The starting design was an antibody Fv directed against DNA polymerase III subunit beta from Sphingomonadales.

Target: MDTQTVISRLRKNKRQLRAAGLREISLFGSTATGKQSDTSDVDLAVRLDDVANLDLFRFAALTEKVRHLLGTPVDIVVEPARNPRIQEQINRDRLRVF

Starting design: VH: EVQLVESGGGLVQPGGSLRLSCAASEFTFFSRIMSWVRQAPGKGLEWVSVIANKFNDYYADSVKGRFTISRDNSKNTLYLQMNSLRAEDTGVYYCARAKSAGFKYWGQGTLVTVSS VL: DIQMTQSPSSLSASVGDRVTITCQASQDISNNVNWYQQKPGKAPKLLIFDASILPTGVPSRFSASGSGTDFTFTISSLQPEDIATYYCHQGVFIPYTFGQGTRLEIK

In silico complex, binder last:
């Protein structure tokens, strides 16, 4: 899925995503740099309204909701990333959607 | 019907490496949460590692820095790369998939023996 | 880290007996407890999740209750096929932890 299609679908669903607790969404990785293949997952960096109640089951439900709205597999990382190298990649490649 | 099949176990010397695989059949990665759980001979269950996606992987302290969980979604296969193996890593390694609140689907396990 | 302490470590009971196993968490985990049955040489099987909910197909003689730190698993009328080791488990707070197990035998 091309970069502009991803941005458009995320912006179209902004209110629903905000209601689900996503304060900010950015693209990074191959989709943000325009280097995606047909098999690439879309990499998203997010900031949440409330990180204190996040567990892996709630995270998986959030990921599935975004996958459904985009119509393509996604990999989500909650900022700040635990892995400093991932955070550096996010900072380098970021395309902020909202 | 969901089936999980582990492979790659065997006998290895201390300090050695081994890569476990878990092949999944007839499922989509709906939850995207996969785990490794191990059991030493005659002992209880011990959680080893969990992966939600390539950015979200977690490890028990006893294996942190030595083991790496990963998966290939195109092959529906989960991996555990085990380096710097120790005798206390000996046991049966189960691949498990979380669904809802617990581990509903389990493989039959693959035996890892770390011994001179 | 959350420790899960099971009691007893082993027990023997007769067919038809009521069997009770307890699990104590080292801190409040609300209702986030799972119970597994493991028969010798087999993978664990999920019997109870969310402290008290039975998945479809689990016999009604199995039940569980509790919240906070104290949890109980019960077999109302022990059957010969219930010989197994039983584990409590929390799978919400990383690192995930199991109780040490309770080996159940028939007299």
């Amino acid at each position: 899925m091309d970069t502009q299609t991803v941005i458009s679908r995320l912006r179209k669903n902004k209110r629903q995503l905000r209601a689900a607790g996503l304060r900010e969404i950015s693209l990074f990785g191959s989709t943000a740099t325009g280097k995606q293949s047909d098999t690439s997952d879309v990499d998203l960096a997010v900031r949440l309204d409330d990180v204190a109640n996040l567990d892996l089951f709630r995270f998986a439900a959030l990921t599935e909701k975004v996958r459904h709205l985009l119509g393509t597999p996604v990999d989500i990382v909650v900022e700040p990333a635990r892995n400093p190298r991932i955070q550096e990649q996010i900072n380098r490649d970021r395309l902020r959607v909202f | 019907e969901v089936q999980l099949v582990e492979s790659g176990g065997g006998l290895v010397q201390p300090g050695g490496s081994l890569r476990l695989s878990c092949a999944a059949s007839e499922f989509t990665f709906f939850s995207r949460i996969m785990s490794w759980v191990r059991q030493a001979p005659g002992k209880g269950l011990e959680w080893v590692s969990v992966i939600a996606n390539k950015f979200n992987d977690y490890y028990a302290d006893s294996v942190k820095g030595r083991f790496t969980i990963s998966r290939d979604n195109s092959k529906n296969t989960l991996y555990l790369q085990m380096n710097s193996l120790r005798a206390e890593d000996t046991g049966v390694y189960y691949c498990a998939r979380a669904k809802s609140a617990g581990f509903k689907y389990w493989g039959q396990g693959t035996l890892v023996t770390v011994s001179s | 880290d959350i420790q899960m302490t099971q009691s007893p470590s082993s027990l023997s009971a007769s067919v038809g007996d009521r069997v009770t196993i307890t699990c104590q968490a080292s801190q409040d985990i609300s209702n986030n407890v799972n119970w597994y049955q493991q028969k010798p040489g087999k993978a664990p099987k999920l019997l109870i999740f969310d402290a008290s909910i039975l998945p479809t197909g689990v016999p009604s003689r199995f039940s569980a209750s509790g919240s906070g730190t104290d949890f109980t698993f019960t077999i109302s009328s022990l059957q010969p096929e219930d010989i197994a080791t039983y584990y409590c488990h929390q799978g919400v707070f990383i690192p995930y932890t199991f109780g040490q197990g309770t080996r159940l035998e028939i007299k």

The structures were computed, and every outcome rests on a predicted interface rather than a measured affinity. Numbering runs sequentially along each chain; binder residues carry VH or VL, and unprefixed residues are the target's.

CDR-H2 lay along a target strand, where VH Asn53 and VH Asn56 hydrogen-bonded to the Ile76 backbone and VH Lys54 formed salt bridges with Asp43 and Asp75. VH Ile33, VH Ala98 and VL Ile94 covered a hydrophobic helical patch around Leu56 and Phe57.

## Mutant 1: VH F55Y

VH F55Y appeared beneficial to predicted binding and became the working design. The CDR-H2 ring still packed against Phe28, Val77 and Ile86, while its new hydroxyl hydrogen-bonded to Asp43. Tyrosine plausibly suited this border between hydrophobic and acidic surfaces, although the pose also shifted, letting VH Ser31 bond to the Val74 backbone.

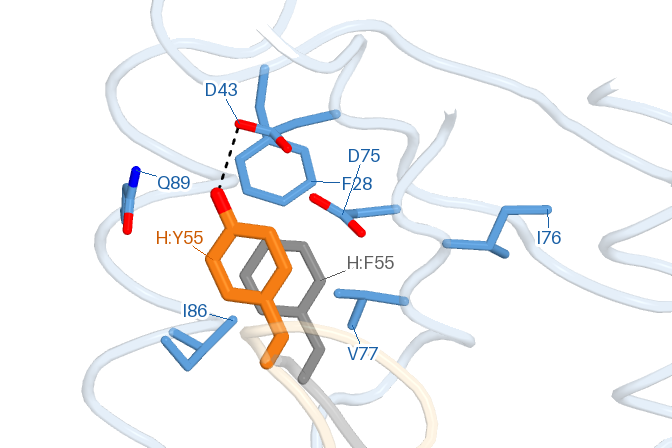
VH F55Y near Phe28, Asp43 and Val77, with the old side chain gray, the new one orange and target residues blue. Throughout, dashed lines are the polar contacts of just the one model drawn; the description keeps to bonds found in a majority of the models.

## Mutant 2: VH A98K + VL I94F

VH A98K + VL I94F reduced predicted target engagement relative to the working design. VL Phe94 reached Leu56, but VH Lys98 lost the alanine's packing against Leu56 and Phe57, and the pose moved. A long, charged side chain may have fitted this hydrophobic patch poorly, though neither substitution was tested alone.

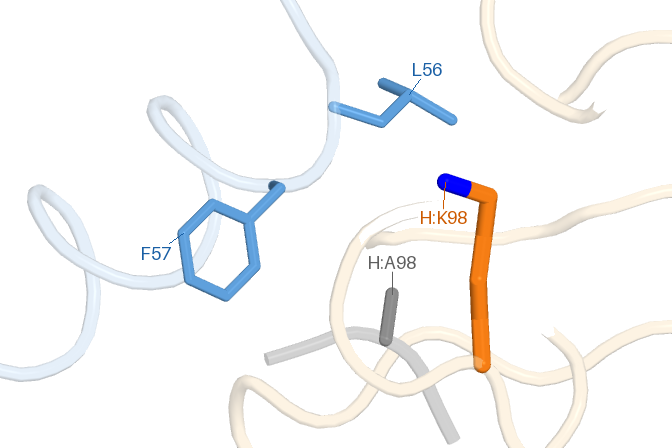
VH A98K beside Leu56 and Phe57.

## Mutant 3: VH S31G + VH N53R

The binder was changed by VH S31G + VH N53R, and predicted binding was impaired. VH Gly31 lost the serine's bond to Val74. In a shifted pose, VH Arg53 bonded there instead and paired with Asp75, but surrendered the Ile76 backbone bond. The salt bridge apparently did not compensate.

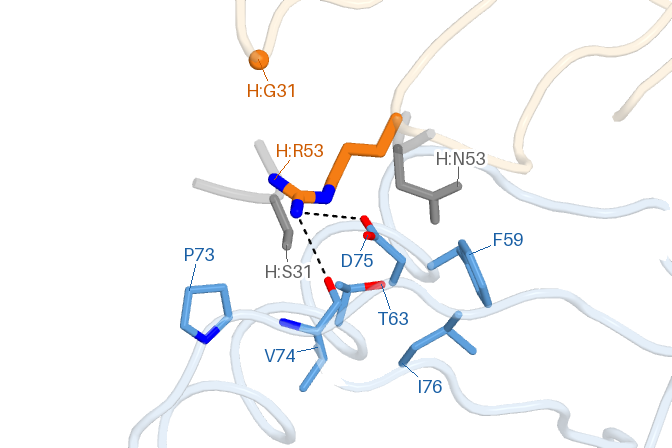
VH S31G + VH N53R near Val74, Asp75 and Ile76.

## Mutant 4: VH S31H

The VH S31H mutant's predicted affinity probably stayed level with the working design, which was retained. The histidine exchanged the Val74 backbone bond for hydrogen bonds to Asp41 and Asp75 and packed against Pro73, apparently an even trade between polar contacts.

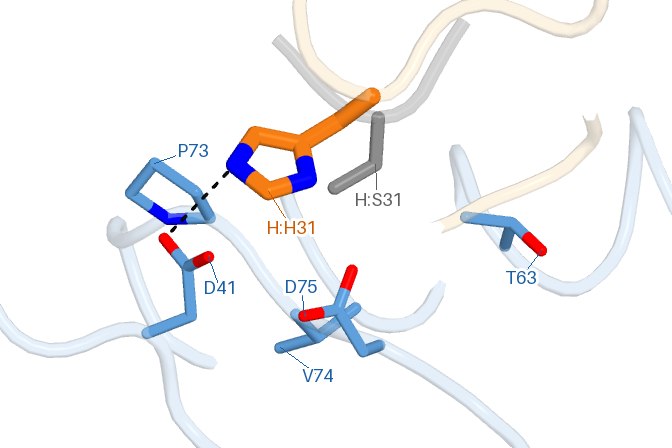
VH S31H near Asp41, Pro73 and Asp75.

## Mutant 5: VH G102P + VL Y96F

VH G102P + VL Y96F was predicted to lower affinity. VH Pro102 packed against Phe57, which the glycine had only grazed, and VL Phe96 stayed on Leu56. However, the pose shifted and VH Ser31 lost its Val74 bond. Either a stiffer CDR-H3 or the missing hydroxyl could have contributed.

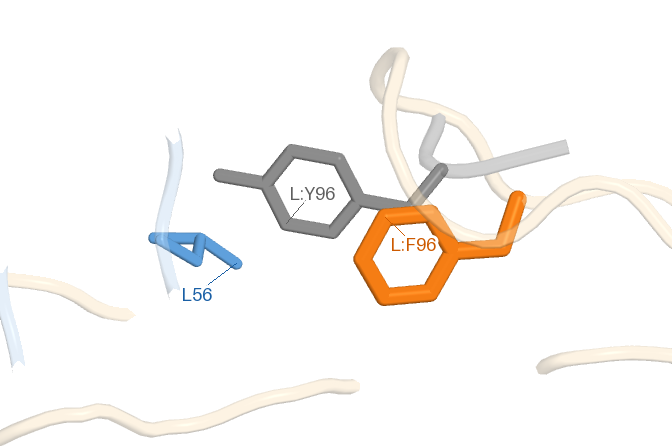
VL Y96F beside Leu56.

## Mutant 6: VH F30Q + VL G91Y

VH F30Q + VL G91Y appeared detrimental to predicted binding. VH Gln30 kept the contact with Pro73. In CDR-L3, VL Tyr91 packed against Phe57 but lost the glycine's backbone-to-backbone hydrogen bond with Leu56, perhaps because a side chain prevented close approach.

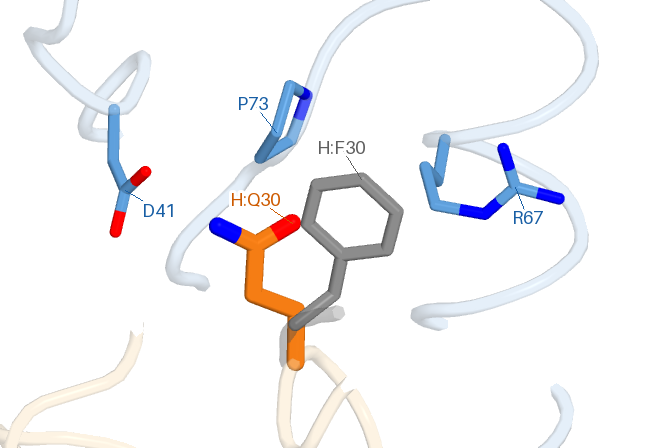
VH F30Q near Asp41, Arg67 and Pro73.

## Mutant 7: VH N53F + VL Y96L

With VH N53F + VL Y96L, modelled target engagement fell sharply. As the pose shifted, VH Phe53 abandoned Asp75 and the Ile76 backbone for the helix at Phe59, Ala60 and Thr63, while VL Leu96 lost hold of Leu56. Phenylalanine cannot reproduce an amide's hydrogen bonding, but either loss could have mattered.

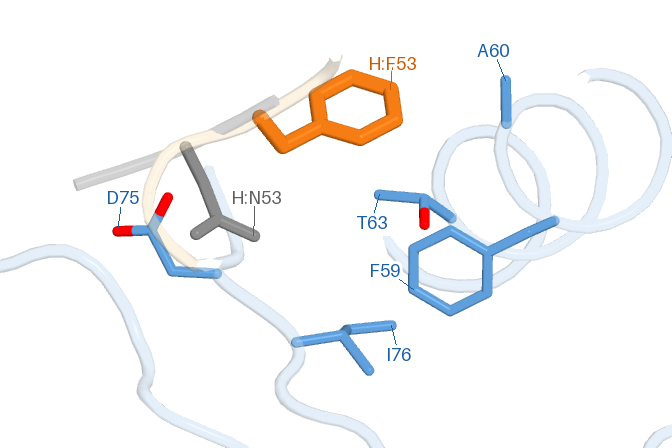
VH N53F near Phe59, Thr63 and Ile76.

## Mutant 8: VH A52L

Introducing VH A52L had no net effect on predicted binding, and it was not adopted. The longer side chain kept Phe59 and reached Leu54, and VH Asn56 bonded to the Val78 backbone. These gains may have been offset by VH Tyr55 losing contact with Asp43 and Asp75.

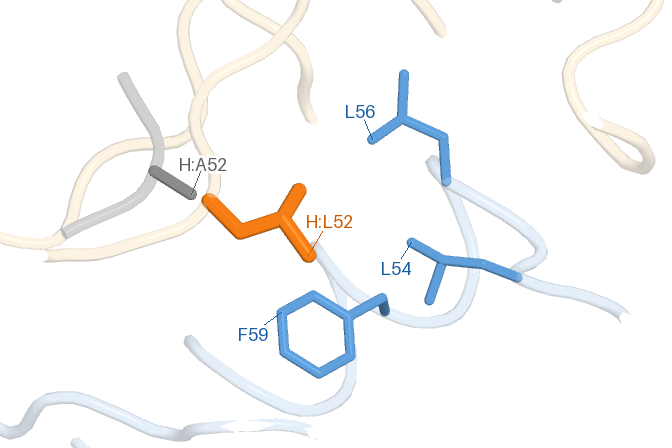
VH A52L near Leu54, Leu56 and Phe59.

## Mutant 9: VL G91R

The VL G91R mutant's predicted affinity probably sank below that of the working design. The arginine paired with Asp55 and packed against Phe57, but sat near the like-charged Arg58 and forfeited the Leu56 backbone bond. That loss, shared with tyrosine, suggested a problem beyond charge.

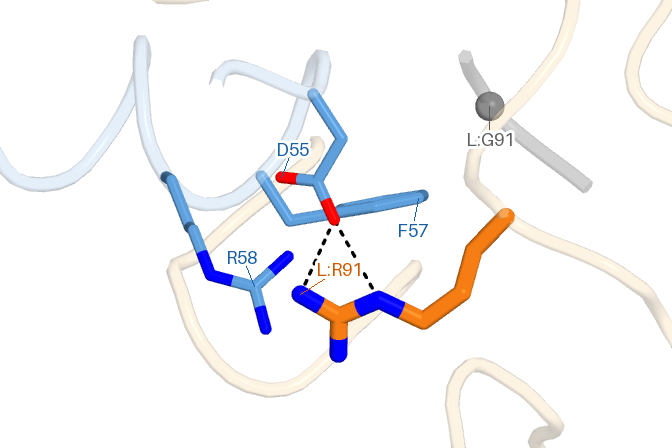
VL G91R near Asp55, Phe57 and Arg58.

## Mutant 10: VH F29L + VL V92K

VH F29L + VL V92K was predicted to enhance affinity and became the working design. VL Lys92 hydrogen-bonded to the backbone of the target's Ala52, whereas the valine had merely brushed Asp55. VH residue 29 made no steady contact in either form, yet nearby VH Thr28 and VH Phe30 gained bonds to Arg67, and VH Ser31 to Asp75. Either substitution could have been responsible.

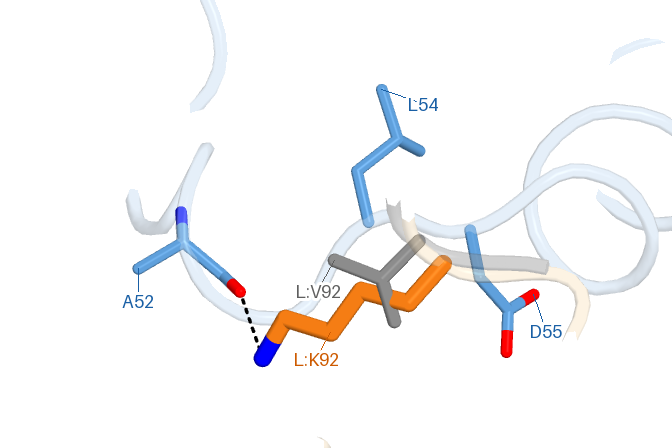
VL V92K near the target's Ala52, Leu54 and Asp55.

## Mutant 11: VL G91I

VL G91I appeared unfavorable for predicted binding. The isoleucine packed against Phe57 at the expense of the Leu56 backbone bond. The pose shifted, and CDR-H1 lost its recently gained bonds to Arg67 and Asp75, suggesting that bulk here disturbed the wider interface.

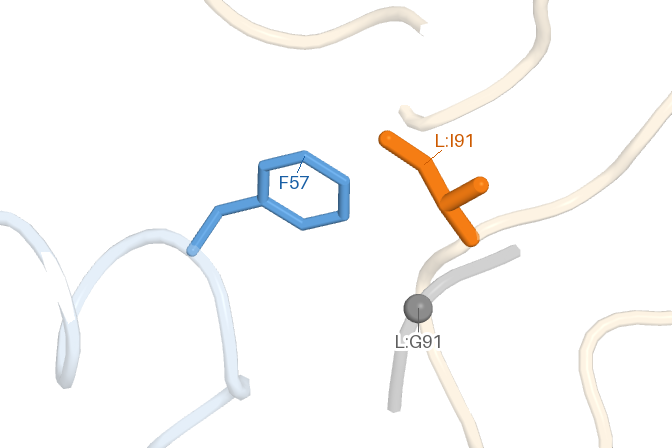
VL G91I beside Phe57.

## Mutant 12: VH R97K + VH S100V

VH R97K + VH S100V weakened computed target engagement. In CDR-H3, VH Lys97 did not maintain the arginine's salt bridge with Glu64, and VH Val100 only skimmed Phe57 where the serine had packed against Ala61. The pose moved, and both substitutions plausibly loosened the hold on this helix.

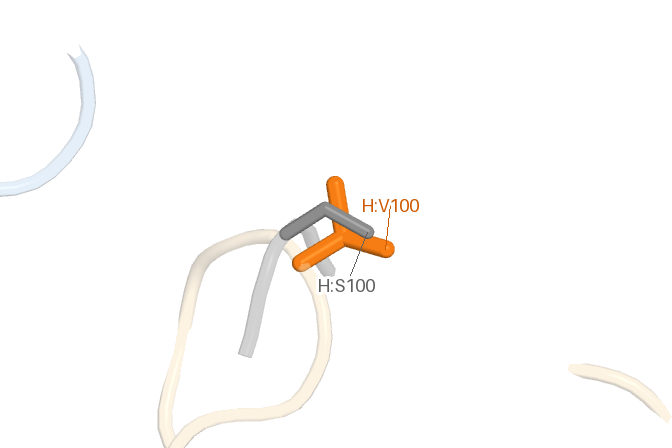
VH S100V, with the old binder laid onto the new pose and no target residue close enough to draw.

## Mutant 13: VH A52L + VH A101T

The binder received VH A52L + VH A101T, and predicted binding improved, making this the working design. VH Leu52 again added Leu54 to its Phe59 contact, VH Asn56 bonded to the Val78 backbone, and VH Phe30 packed against Val74. VH residue 101 had no steady contact before or after. Because leucine alone had been neutral earlier, the gain may have required the threonine or the altered background.

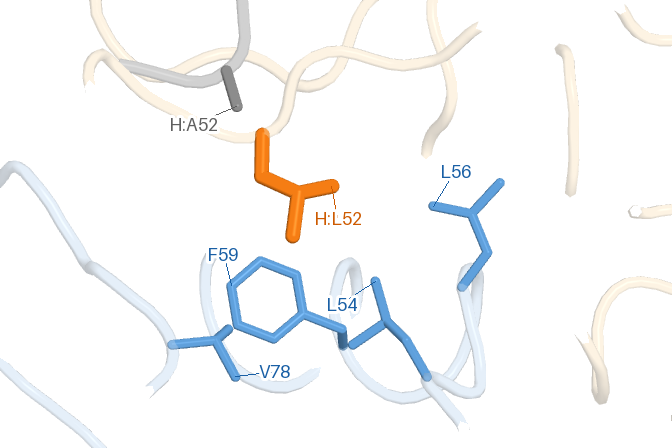
VH A52L near Leu54, Phe59 and Val78.

## Mutant 14: VL N32Y + VL G91I

The predicted affinity of VL N32Y + VL G91I probably dropped far below that of the working design. VL Tyr32 replaced a hydrogen bond to Asp55 with packing there and a bond to Arg58. VL Ile91 again traded the Leu56 backbone for Phe57, while VH Ser100 lost its bonds to Glu64.

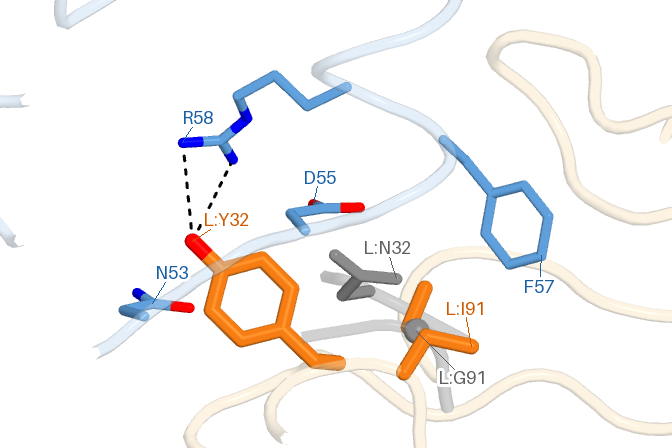
VL N32Y + VL G91I near Asp55, Phe57 and Arg58.

## Mutant 15: VL G91I

VL G91I alone was predicted to lower affinity greatly, so a large decline did not require VL N32Y. Packing against Phe57 once more replaced the Leu56 backbone bond, and VH Leu52 left Leu54. Hydrophobic contact apparently could not replace the close approach that glycine allowed.

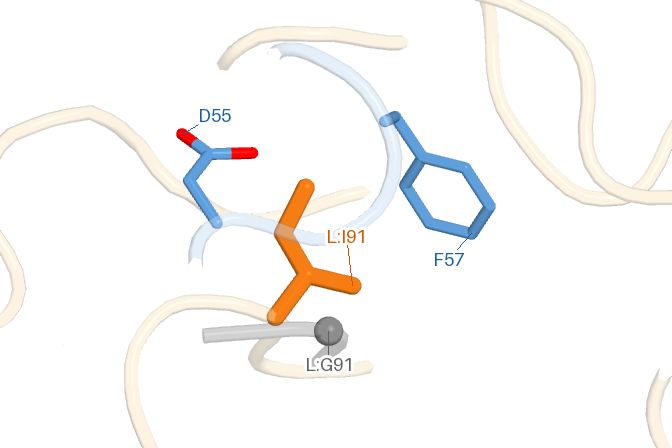
VL G91I near Asp55 and Phe57.

## Mutant 16: VH F30R + VH A98K

VH F30R + VH A98K appeared severely detrimental to predicted binding. VH Phe30 had packed against Asp41, Pro73, Val74 and Asp75, and VH Ala98 against Phe57. Replacing both with long, charged residues may have disrupted that packing, but the mutant could not be placed reliably, leaving its contacts unknown.

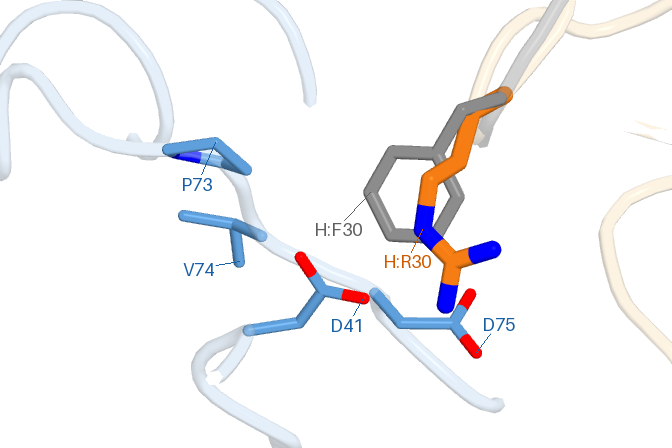
VH F30R, laid onto the earlier design's pose, near Asp41, Pro73, Val74 and Asp75.

## The final design

Mutant 13 was the best design overall, carrying VH F29L + VH A52L + VH F55Y + VH A101T + VL V92K. Its interface was modelled confidently, and its predicted binding far exceeded that of the starting design.

Final design: VH: EVQLVESGGGLVQPGGSLRLSCAASEFTLFSRIMSWVRQAPGKGLEWVSVILNKYNDYYADSVKGRFTISRDNSKNTLYLQMNSLRAEDTGVYYCARAKSTGFKYWGQGTLVTVSS VL: DIQMTQSPSSLSASVGDRVTITCQASQDISNNVNWYQQKPGKAPKLLIFDASILPTGVPSRFSASGSGTDFTFTISSLQPEDIATYYCHQGKFIPYTFGQGTRLEIK

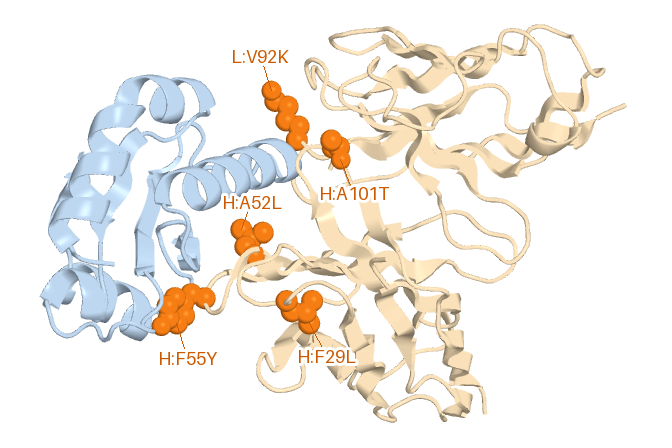
The whole final complex, with the target pale blue, the binder pale orange and side chains that differ from the start as orange spheres.

The predictions favored hydrophobic cover for Leu54, Leu56, Phe57 and Phe59, supplied by VH Ile33, VH Leu52, VH Ala98, VH Phe103 and VL Tyr96. Along the strand, they favored asparagines at VH 53 and VH 56 bonding to the backbone, with VH Lys54 facing Asp43 and Asp75. Tyrosine was preferred at VH 55, against Phe28, Val77 and Ile86, although its Asp43 bond did not persist. The best design also kept an aromatic ring at VH 30 against Pro73 and Val74, and a small polar residue at VH 100 for Glu64.

The clearest preference was for glycine at VL 91, since every replacement tried lost the Leu56 backbone bond and lowered predicted binding. Lysine at VH 98 and bulky residues at VH 53 also seemed worth avoiding, though they were tested only in pairs. Overall, the predictions favored preserving hydrogen bonds to the target's backbone over trading them for extra packing or a salt bridge.